# Substitutions in a minibinder against a Sporosarcina MEDS domain

A lone phenylalanine, set in a strand at an otherwise helical site, marked the surface studied here. The target was the MEDS (methanogen/methylotroph, DcmR sensory) domain from Sporosarcina, and the binder was a helical miniprotein of 67 residues. All structures and outcomes came from a prediction model rather than from measurement, and real binding may differ.

Target sequence: MKISLEQLISEKRDLHILYLYMDDEEYKRQILTFIEEGIAAGEQVIVIENDKFTVELLKVLNSHLSSIELGAVHFVNSLYFYSSTGSYNPSAIFKYYQETIQPYVDKDILFRSWAHVEWPSANEPHHLVRDCEMAGDSLIKEHAFPQVCAYAKNRTPANLTKLLLETHSYILREDELSLCHRKSPM

Starting binder sequence: HIPTPGEQDKQRKQARRERLEKIKNQLLIALALAQMENEKEGSGELDALIESLEAAIEIANRLIAAV

Modelled complex:
Amino acid sequence: MKISLEQLISEKRDLHILYLYMDDEEYKRQILTFIEEGIAAGEQVIVIENDKFTVELLKVLNSHLSSIELGAVHFVNSLYFYSSTGSYNPSAIFKYYQETIQPYVDKDILFRSWAHVEWPSANEPHHLVRDCEMAGDSLIKEHAFPQVCAYAKNRTPANLTKLLLETHSYILREDELSLCHRKSPM
Amino acid sequence: HIPTPGEQDKQRKQARRERLEKIKNQLLIALALAQMENEKEGSGELDALIESLEAAIEIANRLIAAV
């Protein structure tokens, strides 16, 4: 049975959601829905995204959100987030992520997080990606917040897809906003 | 608890990064609005404004990276 992301969030907040997207326009629709639904639910929204996509999202958001509503969204540059040490380093990414969420955790503010996971080369070590996702999973369970990790499907080979399916509890499919449940963590 | 000198330095850098990120976010919003206006009724002056905002965003990126 399919369930909407917002229904799932209302039932269980410690969600680590995999999103494999095929098309940039569908990606933008999905992230915009996630942002807008978070604001409507009275949540803060952390968005780890590249500057080009961020500007494109803001064109849409500015058209119907007030400055107060936009103030609920915290954009973090994905290049600096994933490459702050010059390479994809799980420990550095985990620390940056922890620092990014800490103000909301400290003040007991409800938030959701969307991360567009990108890397500059085709030679990303898959075990480093898995390690980062496992470390992020522990933060999500500790602080009970929804996290979507978005990957471009055309840049995600089958080996990496298998590892991602093993490190996430839920899958968001591009053709619907509903989430397919997975069995208990492996 | 009284933060150690190392902890105070980390807190100072985090606060500075947050302030710089707020500045950059305002520049990104301005760029989005300028691009939308240029799509409706473009001009050479809007092109120049967009180029200036893009340059300012690059400076903000470098400032954030240097924290």

At each step, a script made one or more substitutions in the best binder so far, called the reference. A variant replaced the reference only when it was predicted to be better.

## The middle of helix 1 and target Lys59

For the variant with K10E, L28I and L31K in helix 1 and R62K in helix 2, predicted affinity fell relative to the starting design. Neither binder could be placed reliably on the target, so contacts did not explain the loss. The starting design remained the reference.

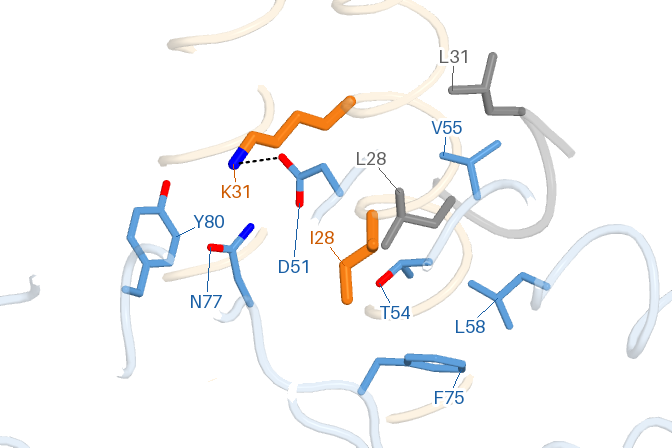
L28I and L31K, with old side chains in gray, new ones in orange and target residues, including Asp51, Thr54, Val55 and Leu58, in blue. Only one of the repeated predictions is pictured each time, with dashes for its possible hydrogen bonds; the text counts only contacts that most of the models share.

Carrying Q35D in helix 1, the modelled complex appeared about as stable as the reference. The new aspartate lay against target Lys59 and formed a salt bridge with it. This pairing of opposite charges brought no clear overall gain, and the substitution was not kept.

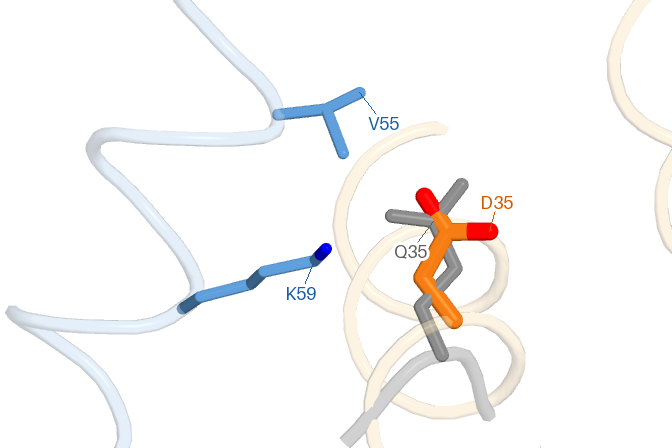
Q35D with target Val55 and Lys59.

L28R with Q35N gave a worse predicted binder. The pair put a positive charge in place of a hydrophobic side chain and shortened an amide, both in helix 1. The variant's position on the target was uncertain, leaving the cause unresolved, and it was dropped.

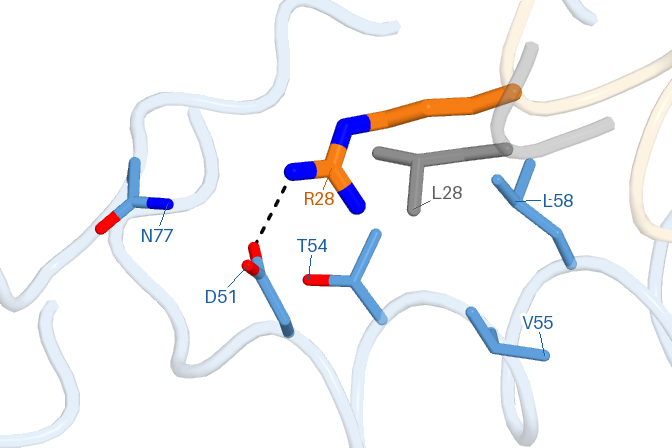
L28R with target Asp51, Thr54, Val55, Leu58 and Asn77.

## Helix 1 along the target strand and adjoining helix

As far as predicted binding went, N25Q was beneficial. Whereas the reference had no dependable placement, binder Gln25 hydrogen-bonded to the backbone of target Leu70 and Val73. Glutamine is one methylene longer than asparagine, and that reach probably let its amide meet the main chain near the start of the strand. This variant became the reference.

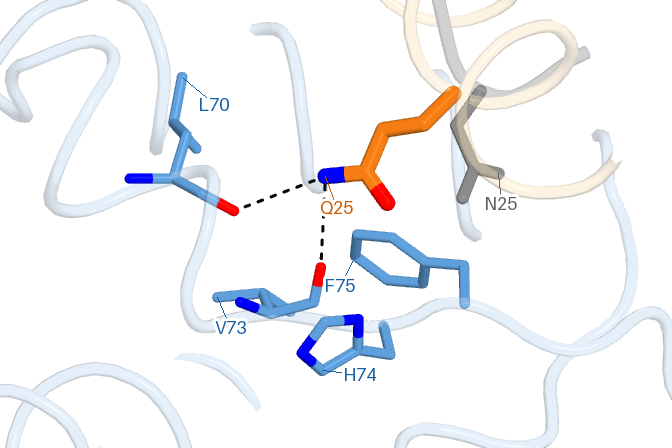
N25Q with target Leu70, Val73, His74 and Phe75.

With K24Y and R62K, predicted affinity rose sharply. Binder Lys24 had formed a salt bridge with target Asp51. Tyr24 instead hydrogen-bonded to that aspartate and rested against it and target Phe75 and Asn77. Binder residue 62 only grazed target Tyr80 before and after.

Nearby, binder Glu21 gained a hydrogen bond to target His74, and binder Gln25 gained packing and a backbone hydrogen bond with target Phe75, although binder Leu28 left target Thr54. The contacts suggested a role for tyrosine's combination of ring and hydroxyl, but the step did not separate the substitutions. Both were carried forward.

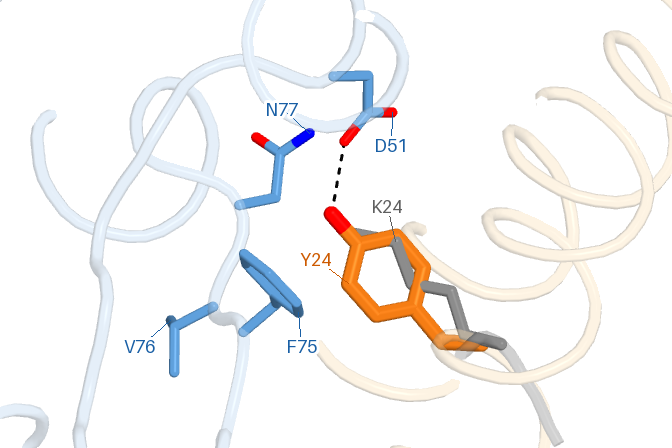
K24Y with target Asp51, Phe75, Val76 and Asn77.

Carrying Q25E and Q35R, the modelled complex appeared far less stable, and the binder lost its defined placement. Binder Gln25 had hydrogen-bonded to the backbone of target Val73 and Phe75, and binder Gln35 to target Lys59. Glutamate cannot donate a hydrogen bond to a backbone carbonyl, and arginine would face a like charge, so either change could have done harm. Neither was kept.

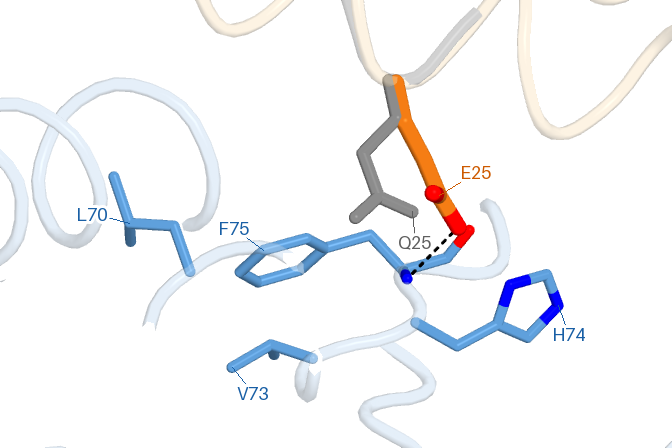
Q25E with target Leu70, Val73, His74 and Phe75.

I2K with Q35E yielded a better predicted binder. Binder residue 2, in a loop, made no lasting target contact in either form. Binder Glu35 stayed against target Lys59 and turned the former hydrogen bond into a salt bridge. Some contacts lapsed, including that of binder Tyr24 with target Asn77. Charge pairing was a plausible contributor, although it was not isolated and aspartate here had been neutral in the starting design. Both substitutions entered the reference.

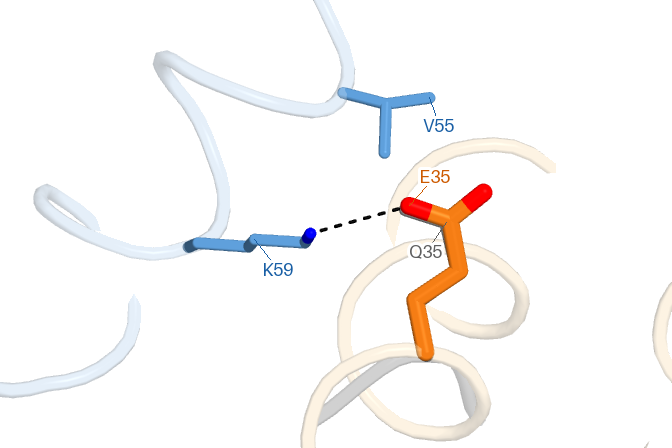
Q35E with target Val55 and Lys59.

For predicted binding, A32W was strongly detrimental. Binder Ala32 had nestled against target Leu58 and Lys59, and with tryptophan no reliable arrangement emerged. The helices probably approached too closely here to admit an indole ring. Alanine was retained.

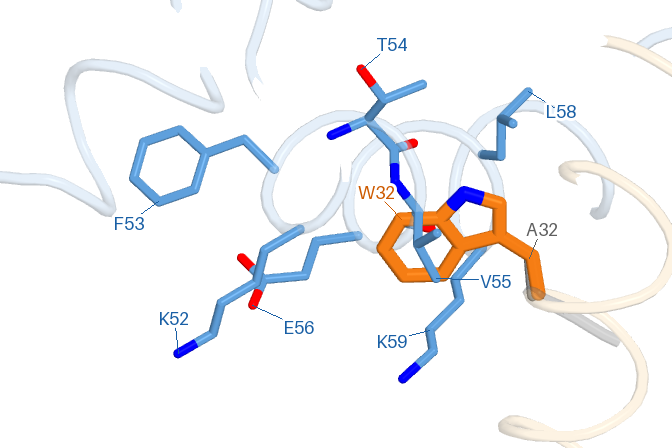
A32W, laid onto the earlier design's pose, with target residues including Val55, Leu58 and Lys59.

For the variant combining E21Q, Y24R, Q25N and I29N, predicted affinity fell. Binder Gln21 lost the hydrogen bond to target His74. Binder Arg24 formed a salt bridge with target Asp51 and bonded to the backbone of target Phe75, but lacked tyrosine's packing against either. Binder Asn25 bonded to the target backbone at Phe75 instead of Leu70 and Val73, while binder Asn29 traded contact with target Leu58 for a hydrogen bond to target Asn62. The new polar contacts may not have repaid the lost packing, and the reference stood.

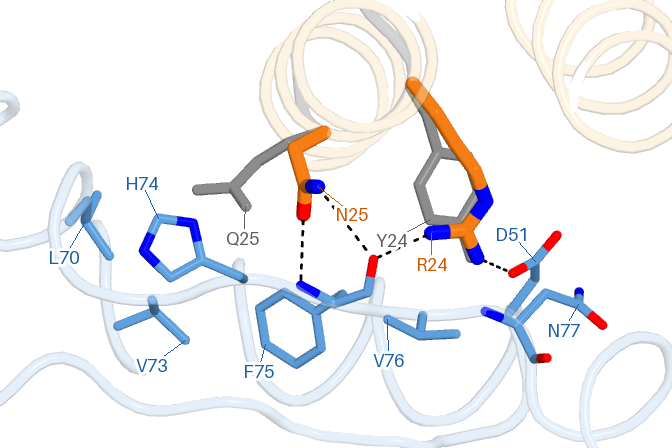
Y24R and Q25N with target Asp51, Leu70 and Val73 through Asn77.

Carrying E21V, A32V, L33S and E39K, the modelled complex appeared much less stable. Binder Val21 could not keep the hydrogen bond to target His74, and the charge reversal at binder position 39 removed a salt bridge with target Lys59. Binder Val32 met target Val55 in place of Leu58, and binder Ser33 gave up a faint contact with target Asn62. Lost polar pairings and extra bulk at position 32 were all possible causes. The set was discarded.

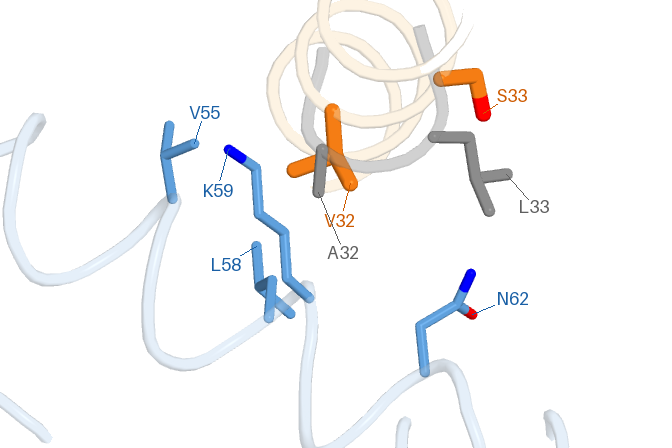
A32V and L33S with target Val55, Leu58, Lys59 and Asn62.

E21M, I29R, L31A and K40E together made a better predicted binder. Binder Met21 exchanged the hydrogen bond to target His74 for nonpolar contact with target Val76. Binder Arg29 kept isoleucine's contact with target Leu58 and also reached target Leu70, as its long chain allows. Binder Ala31 only brushed target Val55, where leucine had packed, and binder residue 40 stayed clear of the target.

Binder Tyr24 also gained contact with target Val76 and a hydrogen bond to the backbone of target Asn77, and binder Arg17 bonded to target Thr100. These gains may have outweighed losses such as the bond from binder Gln25 to target Leu70. All four substitutions were carried forward, with none credited alone.

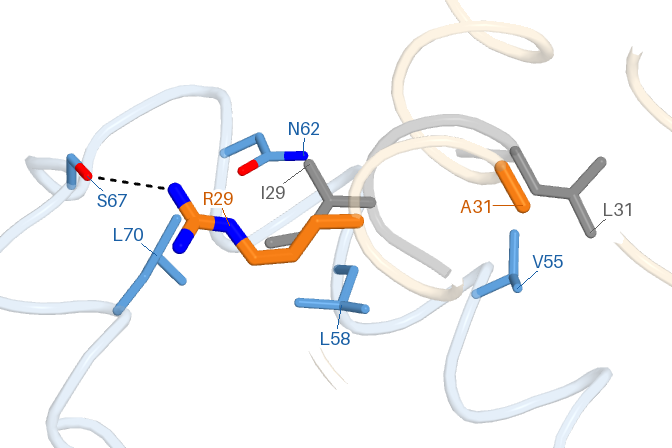
I29R and L31A with target Val55, Leu58, Asn62, Ser67 and Leu70.

## Helix 2 beside target Asp51 and Tyr80

With Q11E, Q25N, A31L and N61K, predicted affinity fell steeply. Binder residue 11 remained out of contact, Asn25 kept glutamine's interactions, and Leu31 regained packing against target Val55. In helix 2, binder Lys61 replaced asparagine's hydrogen bond to target Asp51 with a salt bridge. However, binder Glu58 lost its hydrogen bond to target Tyr80 and lay near the like charge of target Asp51, while binder Tyr24 lost its backbone bond to target Asn77. The longer lysine may have disturbed this polar network. The variant was rejected.

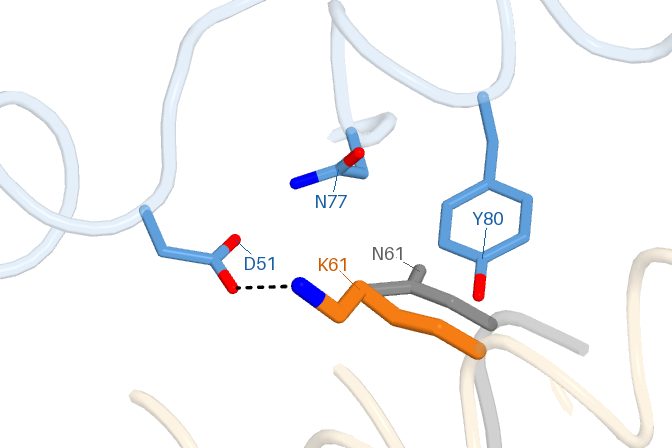
N61K with target Asp51, Asn77 and Tyr80.

Carrying E35Q and N61L, the modelled complex appeared far less stable than the reference. Binder Gln35 still touched target Lys59 but formed no salt bridge. Binder Leu61 stayed against target Asn77 and Tyr80 but could not hydrogen-bond to target Asp51, and binder Tyr24 lost some packing. Contact alone seemed a poor replacement for these polar interactions, and neither substitution was kept.

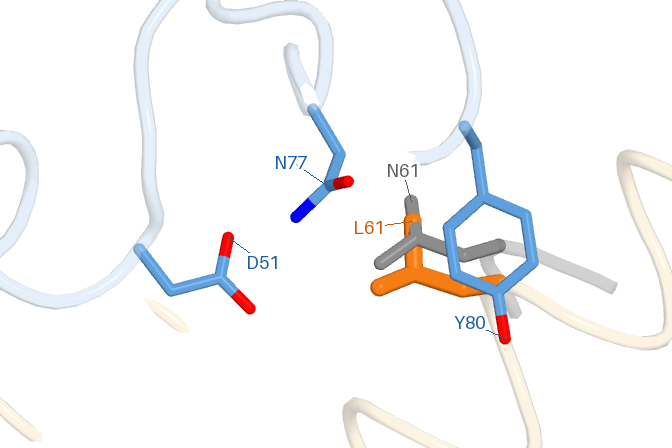
N61L with target Asp51, Asn77 and Tyr80.

## The edges and centre of the interface

In terms of predicted binding, R17Y with A32G was highly detrimental. Binder Arg17 had formed a salt bridge and a backbone hydrogen bond with target Glu99. Tyrosine lost both, although it kept a bond to target Thr100 and leaned on target Tyr96. Binder Gly32 made only glancing contacts where alanine had rested on target Leu58, and binder Glu35 lost its salt bridge with target Lys59. Glycine may also have loosened the helix. The reference was unchanged.

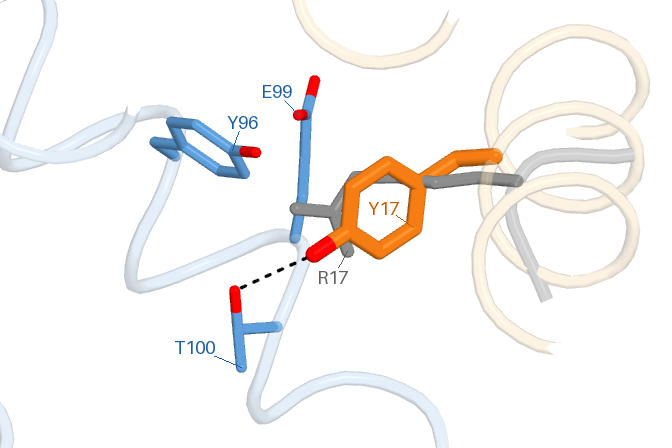
R17Y with target Tyr96, Glu99 and Thr100.

For Y24E alone, predicted affinity dropped sharply. Tyrosine's hydrogen bonds to target Asp51 and Asn77 disappeared, as did its packing along the strand, and glutamate brought a negative charge close to that aspartate. Binder Met21, Leu28 and Met36 also lost contacts. This step isolated the importance of position 24, probably reflecting both repulsion and the missing ring. Tyrosine was retained.

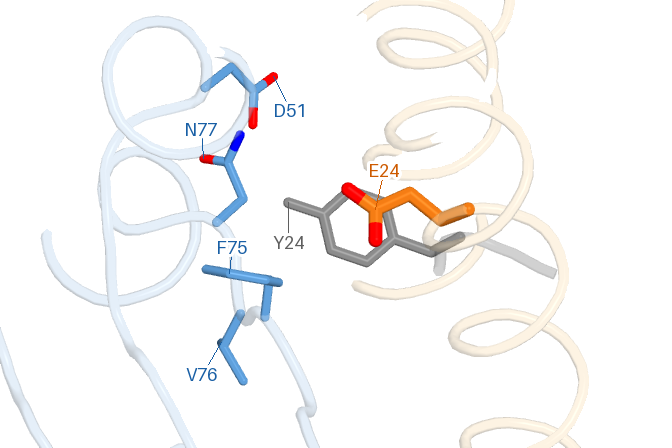
Y24E with target Asp51, Phe75, Val76 and Asn77.

Carrying R29Y and A65W, the modelled complex appeared less stable. Binder Tyr29 kept contact with target Leu58 and hydrogen-bonded to the backbone of target Leu70. In helix 2, binder Trp65 spread beyond alanine's partner, target Tyr80, to target Val76, Phe81 and Tyr96. Meanwhile, binder Arg17 lost packing with target Glu99 and its bond to target Thr100, and binder Glu18 left target Pro103. The added bulk may have displaced that end of helix 1. The pair was dropped.

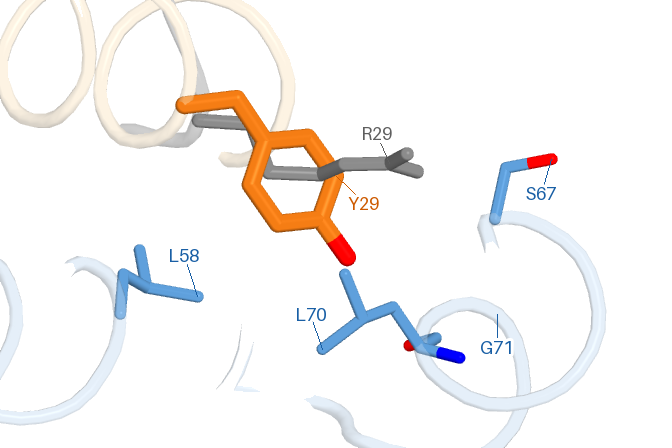
R29Y with target Leu58, Ser67, Leu70 and Gly71.

L28K with E39I produced a much worse predicted binder, with no settled position on the target. Binder Leu28 had lain against target Asp51 and Thr54, and binder Glu39 had paired with target Lys59. Both earlier variants with a positive residue at 28 or without the acid at 39 had also fared worse, but neither effect was tested alone. The reference stood.

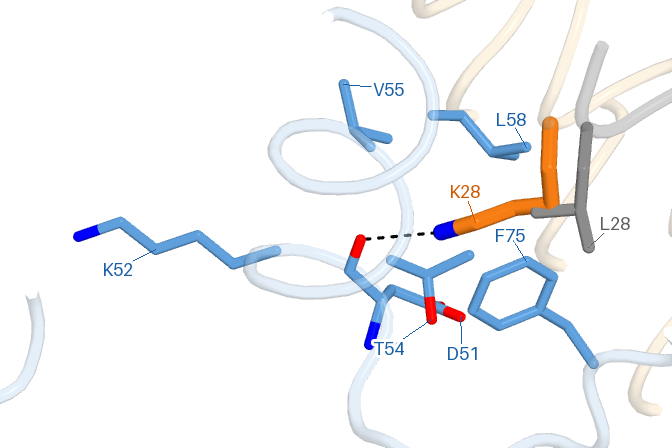
L28K with target residues including Asp51, Thr54, Val55 and Leu58.

As far as predicted binding went, the combination of M21W, A31I, E35W and N61I was severely detrimental. It added hydrophobic bulk facing target Val76 and Val55 and removed the groups that had paired with target Lys59 and Asp51. The binder could not be placed with confidence, so crowding and lost polar bonds remained conjectures. The set was not kept.

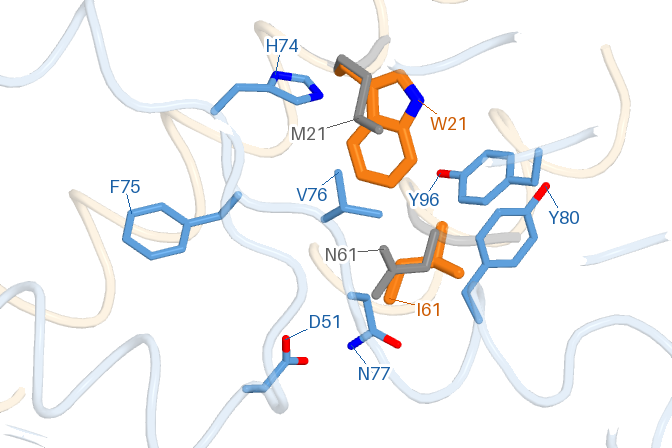
M21W and N61I with target residues including Asp51, Val76, Asn77 and Tyr80.

## The whole interface

The best design carried I2K, E21M, K24Y, N25Q, I29R, L31A, Q35E, K40E and R62K. It was predicted to bind far better than the starting design, and its interface was modelled with confidence.

Final binder sequence: HKPTPGEQDKQRKQARRERLMKIYQQLLRAAALAEMENEEEGSGELDALIESLEAAIEIANKLIAAV

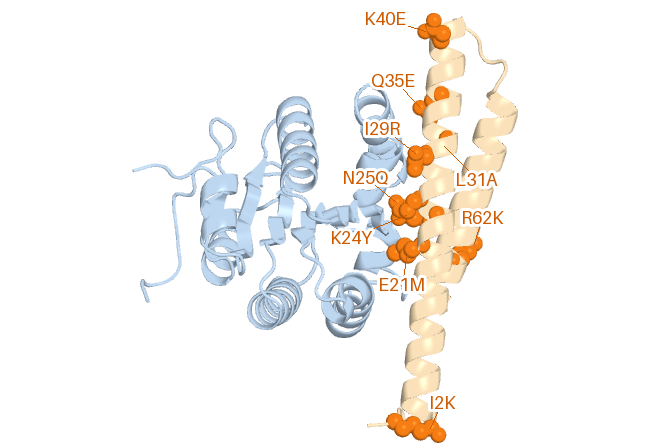
The whole final complex, with the target in pale blue, the binder in pale orange and side chains that differ from the start as orange spheres.

The predictions favored a binder whose first helix carried most of the interface. At its centre, they favored tyrosine at position 24, joining target Asp51 to the strand from Phe75 to Asn77, and glutamine at 25, whose amide reached the target backbone. Around these, the best design used Met21, Leu28 and the long chain of Arg29 for packing, with a small alanine at 32 against target Leu58.

Evidence from combined substitutions also favored acids at binder positions 35 and 39 opposite target Lys59, and arginine at 17 opposite target Glu99. In helix 2, it favored a compact hydrogen-bond donor, Asn61, beside target Asp51, with binder Glu58, Lys62 and Ala65 against target Tyr80.

The predictions most clearly disfavored glutamate at binder position 24 and tryptophan at 32. Less directly, they argued against a positive charge at 28, glycine or valine at 32, lysine or hydrophobic residues at 61, and removal of the acids facing target Lys59.